# Side-chain swaps in a nanobody against YlbF/YmcA

The target is the control of competence regulator ComK, YlbF/YmcA, from *Eggerthia catenaformis*.

Target sequence: MNMDYDLLEQLIESIKQEQCYQDFMKAKRDIDSKQNILLLISRIKEKEQQYQEMMKYKNYISLDDLKEEIRNLKISLYSYNEVIVYNSCLKILNNRLDEISNILFNGVSDELVTSRIGKIYESYFRKV

Starting nanobody, numbered sequentially along the chain: QVQLQESGGGLVQAGGSLRLSCTASGRTFSDYDMGWFRQAPGKEREFVATVNGNGGYTDYADSVKGRFTISRDNAKNTVYLQMNSLKPEDTAVYYCAAGQWGLGFFESDYDYWGQGTQVTVSS

The predicted pose of the binder on its target:
Amino acid sequence: MNMDYDLLEQLIESIKQEQCYQDFMKAKRDIDSKQNILLLISRIKEKEQQYQEMMKYKNYISLDDLKEEIRNLKISLYSYNEVIVYNSCLKILNNRLDEISNILFNGVSDELVTSRIGKIYESYFRKV
Amino acid sequence: QVQLQESGGGLVQAGGSLRLSCTASGRTFSDYDMGWFRQAPGKEREFVATVNGNGGYTDYADSVKGRFTISRDNAKNTVYLQMNSLKPEDTAVYYCAAGQWGLGFFESDYDYWGQGTQVTVSS
């Protein structure tokens, strides 16, 4: 039995043609074109990794200065319009992907729930 | 789109315990870092605890460390906050939050929020 991967590829291409995907890809390209934003993101990731590694020494050192540094870097990052637009577009795209996933899952799950054996089992034990 | 629902709040005497639960709906619970925040009347909402997607990293506010334990059950799409040795100062509305951005100390690290559950600790 063969899954029709051509239909899956067509679905993927259809998602990529939706306005929400196109808007997200433009927002991503806008961030990728800004070296100062990319450096700031990289510095935040570096500092967060440093925080996670230093957690095992928490009883011996204070991490408050590092935590405050991360806070200030994130405040700076989230002040960029490109970042604000990116986050908005990402939320819209994720909501759309969730909607598509729910359509697929509900199509399969409905058939599983309606099996005669499943209904008989649940009815028999639930009533007790 | 993640929908979060807290439960388990209530009235408890000082020294007592409560366990809060937060059930998530939507896509892939294990992809999200989960956190608990709380807000006492007239105060800013503050961080309480966080756990990452696979449960390998947890952290706590200093005010609750040693008394509260965060955990998650990815099979049930649920995060828990076990609160022991409760003090009147723990009285607040407790919020569950979900996000994918960083260490989880800051409200800005979380994209989705529950409606909150009241915890009241009496003397």

Every structure and binding outcome described here was predicted by computation rather than measured.

## 1. L103→F

The binder's L103, in CDR3, rested against target helix residues E48, Y51 and Q52. Changing it to phenylalanine tended to worsen predicted binding. The candidate could not be placed reliably on the target, perhaps because a rigid ring fitted poorly where the smaller leucine had sat.

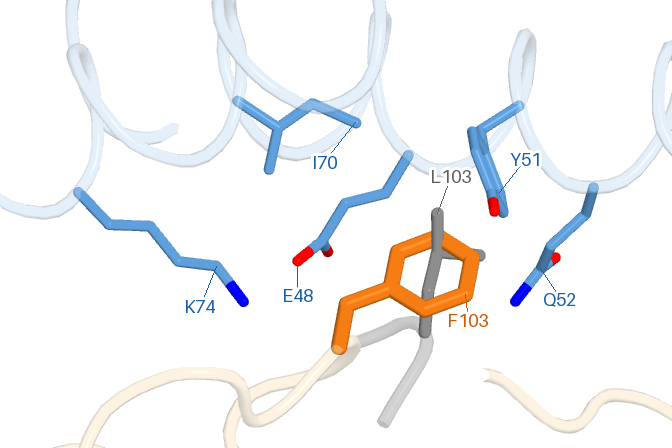
L103→F near target E48, Y51 and Q52, with the old side chain gray, the new one orange and target residues blue. In every panel, a dashed line is a polar contact in that particular model; the discussion ignores those that don't recur across predictions.

## 2. R27→D + T58→V + D59→E + F105→K

In CDR1, R27 formed a salt bridge with target D98. In CDR2, T58 grazed target M55, while D59 touched M55, hydrogen-bonded to Y51 and paired with K58. The binder's F105, in CDR3, lay against target Y51 and K67.

This candidate looked like a worse binder than the current lead, still the starting sequence, and had no dependable modelled pose. Reversing the charge beside D98 or trading a ring for lysine could have hurt, but the swaps were not separated.

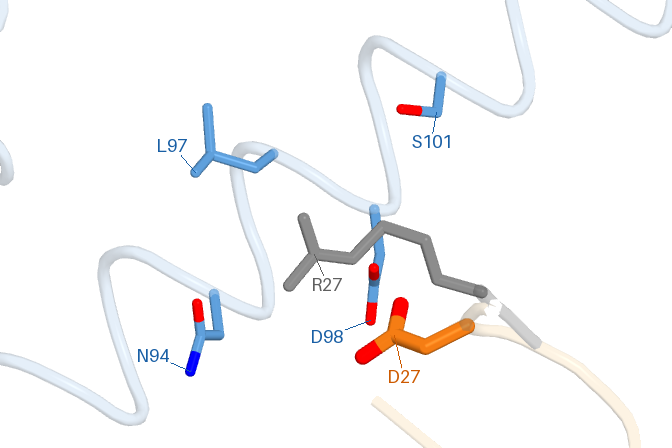
R27→D laid onto the earlier design's pose, near target N94, L97, D98 and S101.

## 3. T58→S + L103→I + F105→T + Y112→E

The binder's T58 and Y112 only brushed target M55 and N95, respectively, whereas its L103 and F105 both leaned on target Y51. With these swaps, the binder likely ranked below the current lead. Its position was uncertain, and reshaping both hydrophobic contacts with Y51 at once was one possible cause.

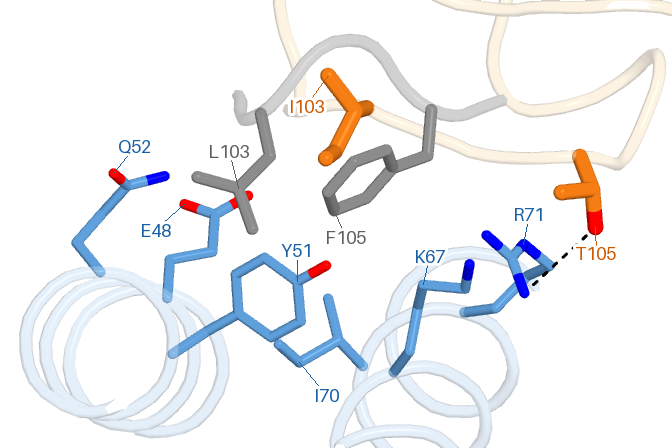
L103→I and F105→T near target E48, Y51, Q52 and K67.

## 4. G53→R

G53, in CDR2, had no consistent contact with the target. The arginine candidate was expected to bind more tightly and became the current lead. R53 made no lasting contact either, so the contacts did not explain the gain. Glycine is unusually flexible, and replacing it may have steadied the loop.

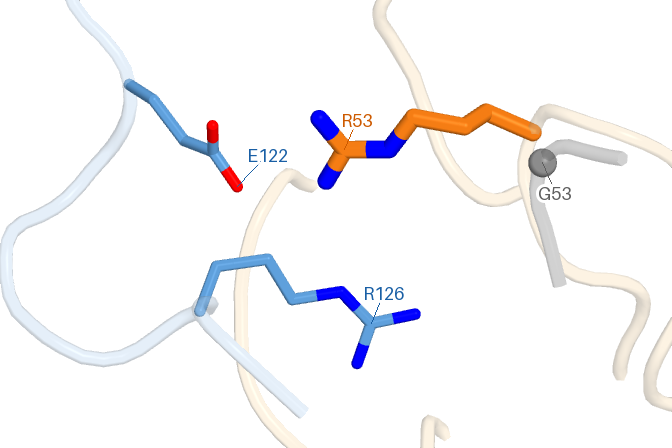
G53→R with target E122 and R126.

## 5. R27→Y

In the current lead's model, the binder's R27 formed a salt bridge with target D110. For predicted binding, a tyrosine here was harmful. No convincing pose emerged, which suggested that this version of the binder may have relied on the charge pair.

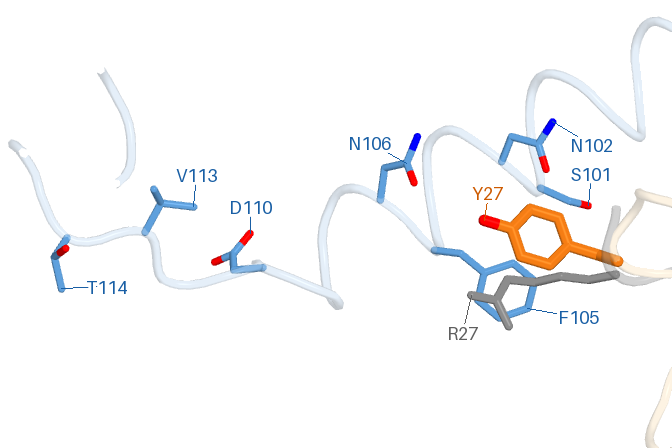
R27→Y near target N102, F105, N106 and D110.

## 6. S108→Y

The binder's S108, in CDR3, sat against target Y78. The sequence containing tyrosine was predicted to bind more loosely. Y108 reached target I75 as well as Y78 and made a backbone hydrogen bond with Y78, but the binder shifted. Making room for the ring may have cost more than the added contacts returned.

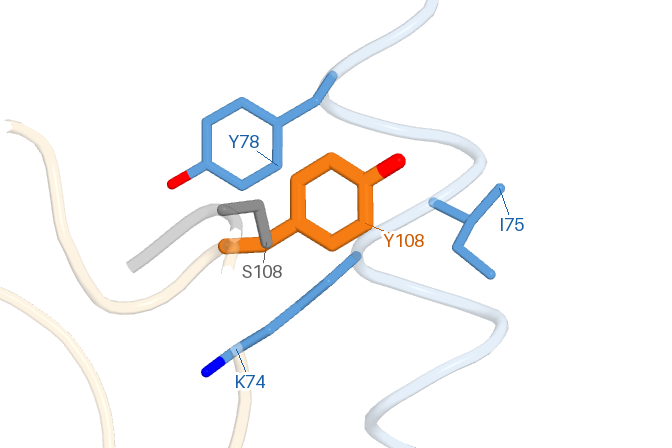
S108→Y beside target K74, I75 and Y78.

## 7. F106→V

The binder's F106, in CDR3, lay across target K67, I70 and R71. Shrinking it to valine tended to improve modelled binding, and this candidate became the current lead.

V106 nestled against target R71 and K74, and the binder repositioned. Its D59 gained a salt bridge with target K67, its Y60 a backbone hydrogen bond with K67, and its F105 a contact with I70. The bulky ring had probably kept these neighbors from settling against the helix.

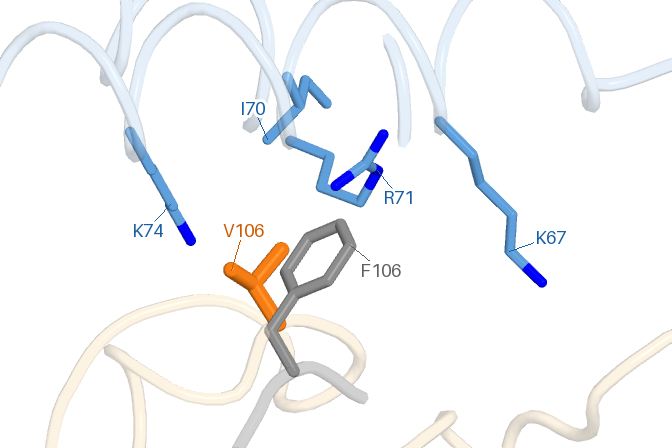
F106→V among target K67, I70, R71 and K74.

## 8. D111→Q

The binder's D111, in CDR3, made a backbone hydrogen bond with target K91. In the prediction, the glutamine candidate looked neither better nor worse than the current lead and was not adopted. The bond survived, as might be expected if it depended little on the binder's side chain.

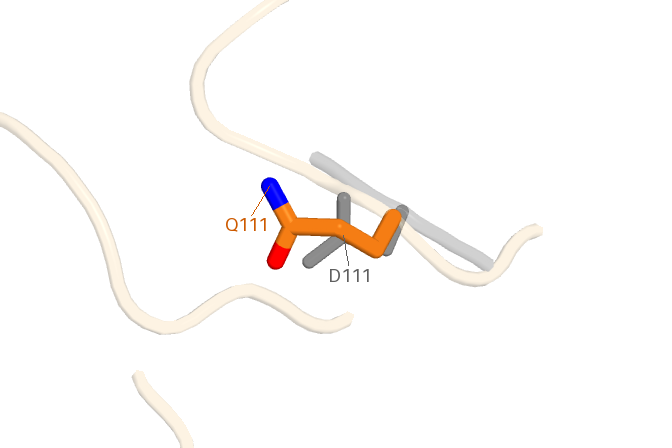
D111→Q, with no target residue close enough to be drawn.

## 9. L103→Q

The binder's L103 still rested on target E48, Y51 and Q52. With glutamine there, the binder likely ranked below the current lead. Q103 kept those contacts and added a hydrogen bond to Q52. A polar group must give up water to enter an interface, and the new bond probably did not compensate for that and for losing leucine's hydrophobic surface.

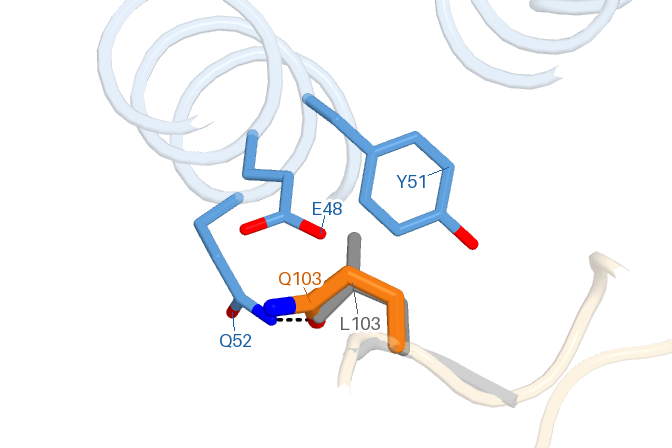
L103→Q against target E48, Y51 and Q52.

## 10. R27→Y + Q100→L + S108→Y + D111→Q

The binder's R27 now lay against the target's F105. In CDR3, Q100 had no regular partner, S108 touched target Y78, and D111 had its backbone bond with target K91. This candidate was expected to bind more tightly, and all its swaps passed into the current lead.

The pose moved. Y27 met target N102, L100 skimmed N94 and Y121, Y108 covered I75 and Y78, and Q111 kept the bond to K91. Each tyrosine had been unfavorable alone, but before F106→V, when the binder sat differently and R27 still had a salt bridge. The altered setting may have accommodated them, though no single swap could be credited.

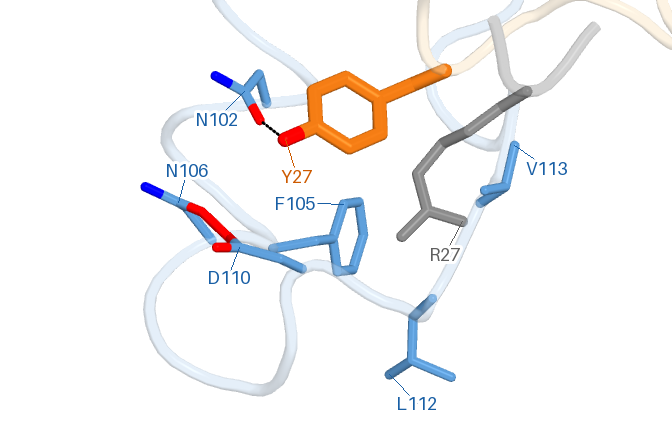
R27→Y near target N102, F105 and N106.

## 11. F105→Y

The binder's F105 was seated against target Y51, K67 and I70. For predicted binding, adding a hydroxyl to this ring was very harmful.

Y105 kept Y51 and K67 but lost I70. The binder's L103 also left target Y51, though it gained a backbone bond with K74, and the binder's K65 approached the similarly charged target K67. The hydroxyl probably did not suit the nonpolar spot by I70 and unsettled the surrounding loop.

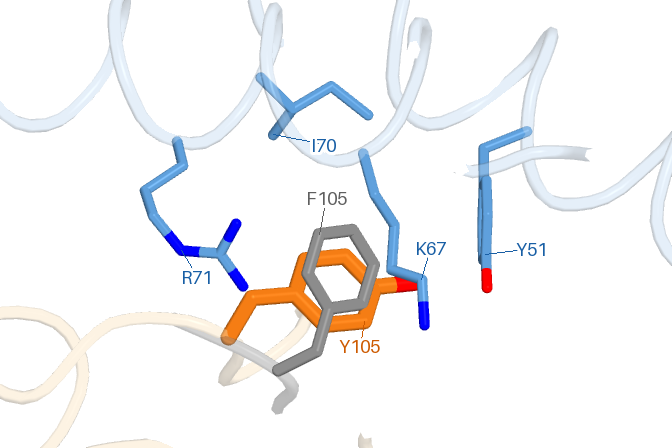
F105→Y with target Y51, K67, I70 and R71.

## 12. Y27→R + Y57→G + G102→N + D109→E

The binder's Y27 touched target N102, and Y57, in CDR2, grazed Y51 and M55. In CDR3, G102 lightly met target E48, K74, F125 and K127, while D109 paired with K74 near the like-charged E48. The sequence containing these swaps was predicted to bind far more loosely.

R27 reached target S101 and F105, G57 made no stable contact, the binder's N102 formed a backbone bond with K74, and E109 kept the salt bridge. However, the binder shifted, and its W101 lost target L90, L103 lost Q52, and Y108 lost I75. These losses probably outweighed the new contacts, whichever swap caused them.

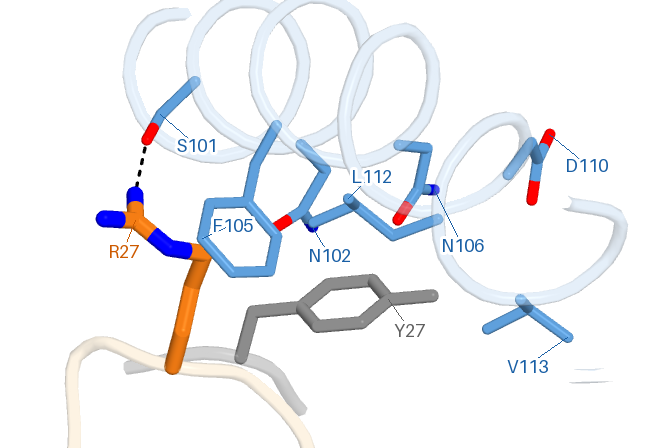
Y27→R near target S101, N102 and F105.

## 13. R53→N

The binder's R53 now lay near another positive residue, target R126. Asparagine tended to leave predicted binding alone, and the current lead was retained. N53 removed the like-charge pairing and found no partner, suggesting that arginine's charge mattered little here.

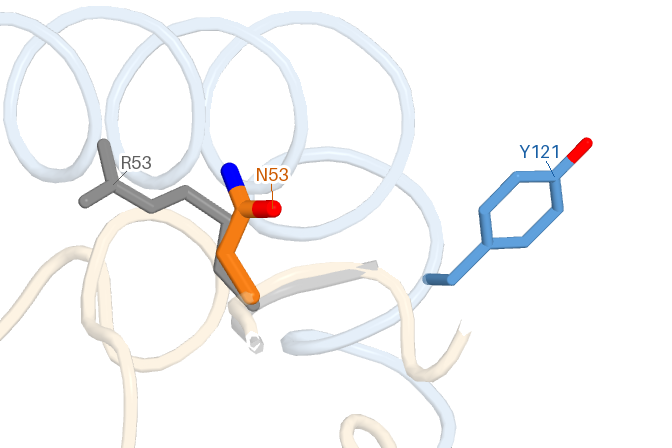
R53→N with target Y121.

## 14. Y27→W + G102→S + L103→F + V106→A

The binder's Y27 touched target N102, and G102 skimmed the area around target K74 and K127. L103 lay on target E48, Y51 and Q52, and V106 on R71 and K74. This candidate looked like a much worse binder than the current lead, with no trustworthy modelled pose. L103→F had already been unfavorable alone and was a reasonable suspect, but the other swaps could have contributed.

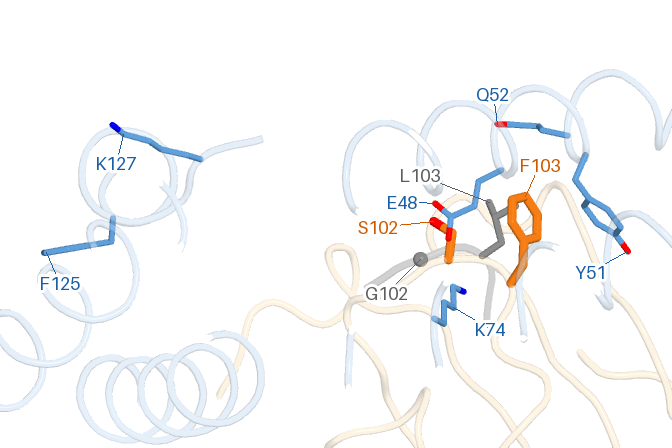
L103→F and G102→S near target E48, Y51, Q52 and K74.

## 15. R53→F + W101→L + L103→K + V106→W

The binder's R53 was near target R126. In CDR3, W101 covered target N87 and L90, L103 met the patch around Y51, and V106 touched R71 and K74. With these swaps, the binder likely ranked far below the current lead, and its placement was unresolved. Shrinking 101, charging 103 and restoring bulk at 106 were all plausible, unseparated causes.

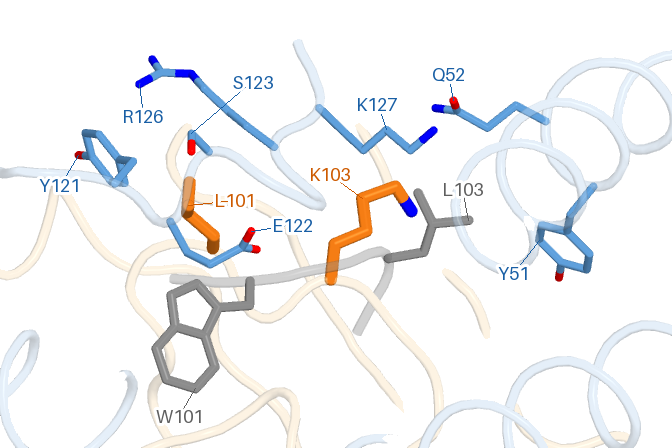
W101→L and L103→K laid onto the earlier design's pose, near target Y51, Q52, Y121 and R126.

## 16. L103→D

The binder's L103 occupied its usual place against target E48, Y51 and Q52. The aspartate candidate was expected to bind less tightly than the current lead. D103 held no persistent contact, probably because a short, negative side chain offered little hydrophobic surface and would be repelled by E48.

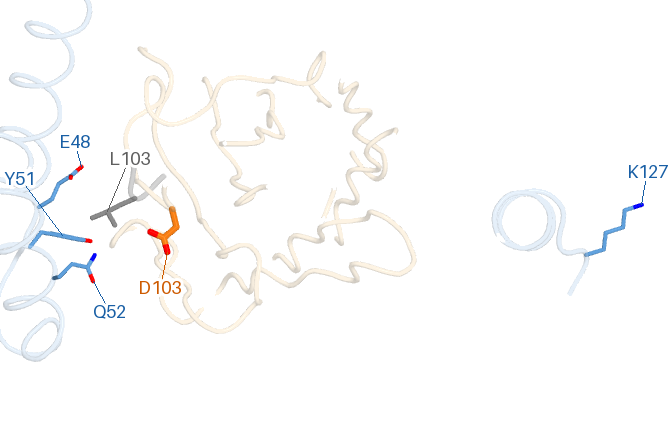
L103→D with target E48, Y51, Q52 and K127.

## 17. R53→S

The binder's R53 remained close to target R126. For predicted binding, serine here was inconsequential, and it was not adopted. S53 had no steady partner, and the binder's Q1 lost its contact with target N95. Since arginine, asparagine and serine behaved alike, the earlier gain at 53 may have come simply from replacing glycine.

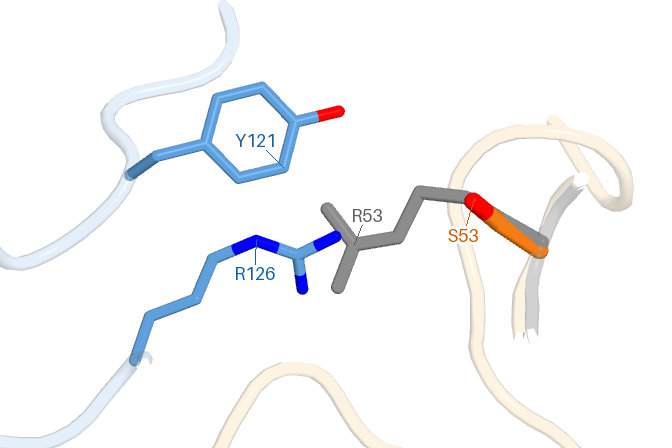
R53→S with target Y121 and R126.

## The resulting design

Candidate 10 was the best overall, carrying R27→Y + G53→R + Q100→L + F106→V + S108→Y + D111→Q. It was predicted to bind far better than the starting nanobody, although its modelled interface was only moderately confident.

Final sequence: QVQLQESGGGLVQAGGSLRLSCTASGYTFSDYDMGWFRQAPGKEREFVATVNRNGGYTDYADSVKGRFTISRDNAKNTVYLQMNSLKPEDTAVYYCAAGLWGLGFVEYDYQYWGQGTQVTVSS

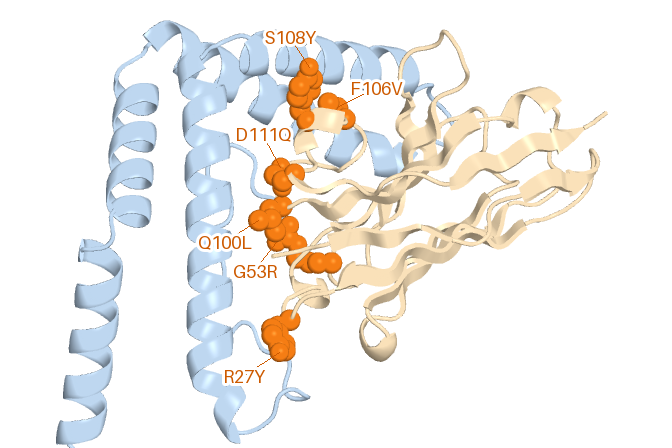
The whole final complex, with the target pale blue, the binder pale orange and side chains that differ from the start as orange spheres.

## What this target wants from a binder

The predictions favored an interface carried mainly by CDR3 against the target's helices. They preferred leucine at binder position 103, against target E48, Y51 and Q52, and phenylalanine at 105, against Y51, K67 and I70. Position 106, beside target R71 and K74, did better with compact valine than with phenylalanine. W101 covered target N87 and L90, though it was never changed alone.

Acidic binder residues met the target's basic helix face in the final model: D59 with K67, E44 and E107 with R71, and D109 with K74. Their individual worth was untested. Position 53 accepted arginine, asparagine or serine, and 111 accepted aspartate or glutamine. Tyrosines at 27 and 108 were favored only as part of a combination.

The predictions argued against aromatic, polar or acidic replacements at 103, a hydroxyl on the ring at 105, and a bulky ring at 106. They also suggested judging any new hydrogen bond by the packing it might displace.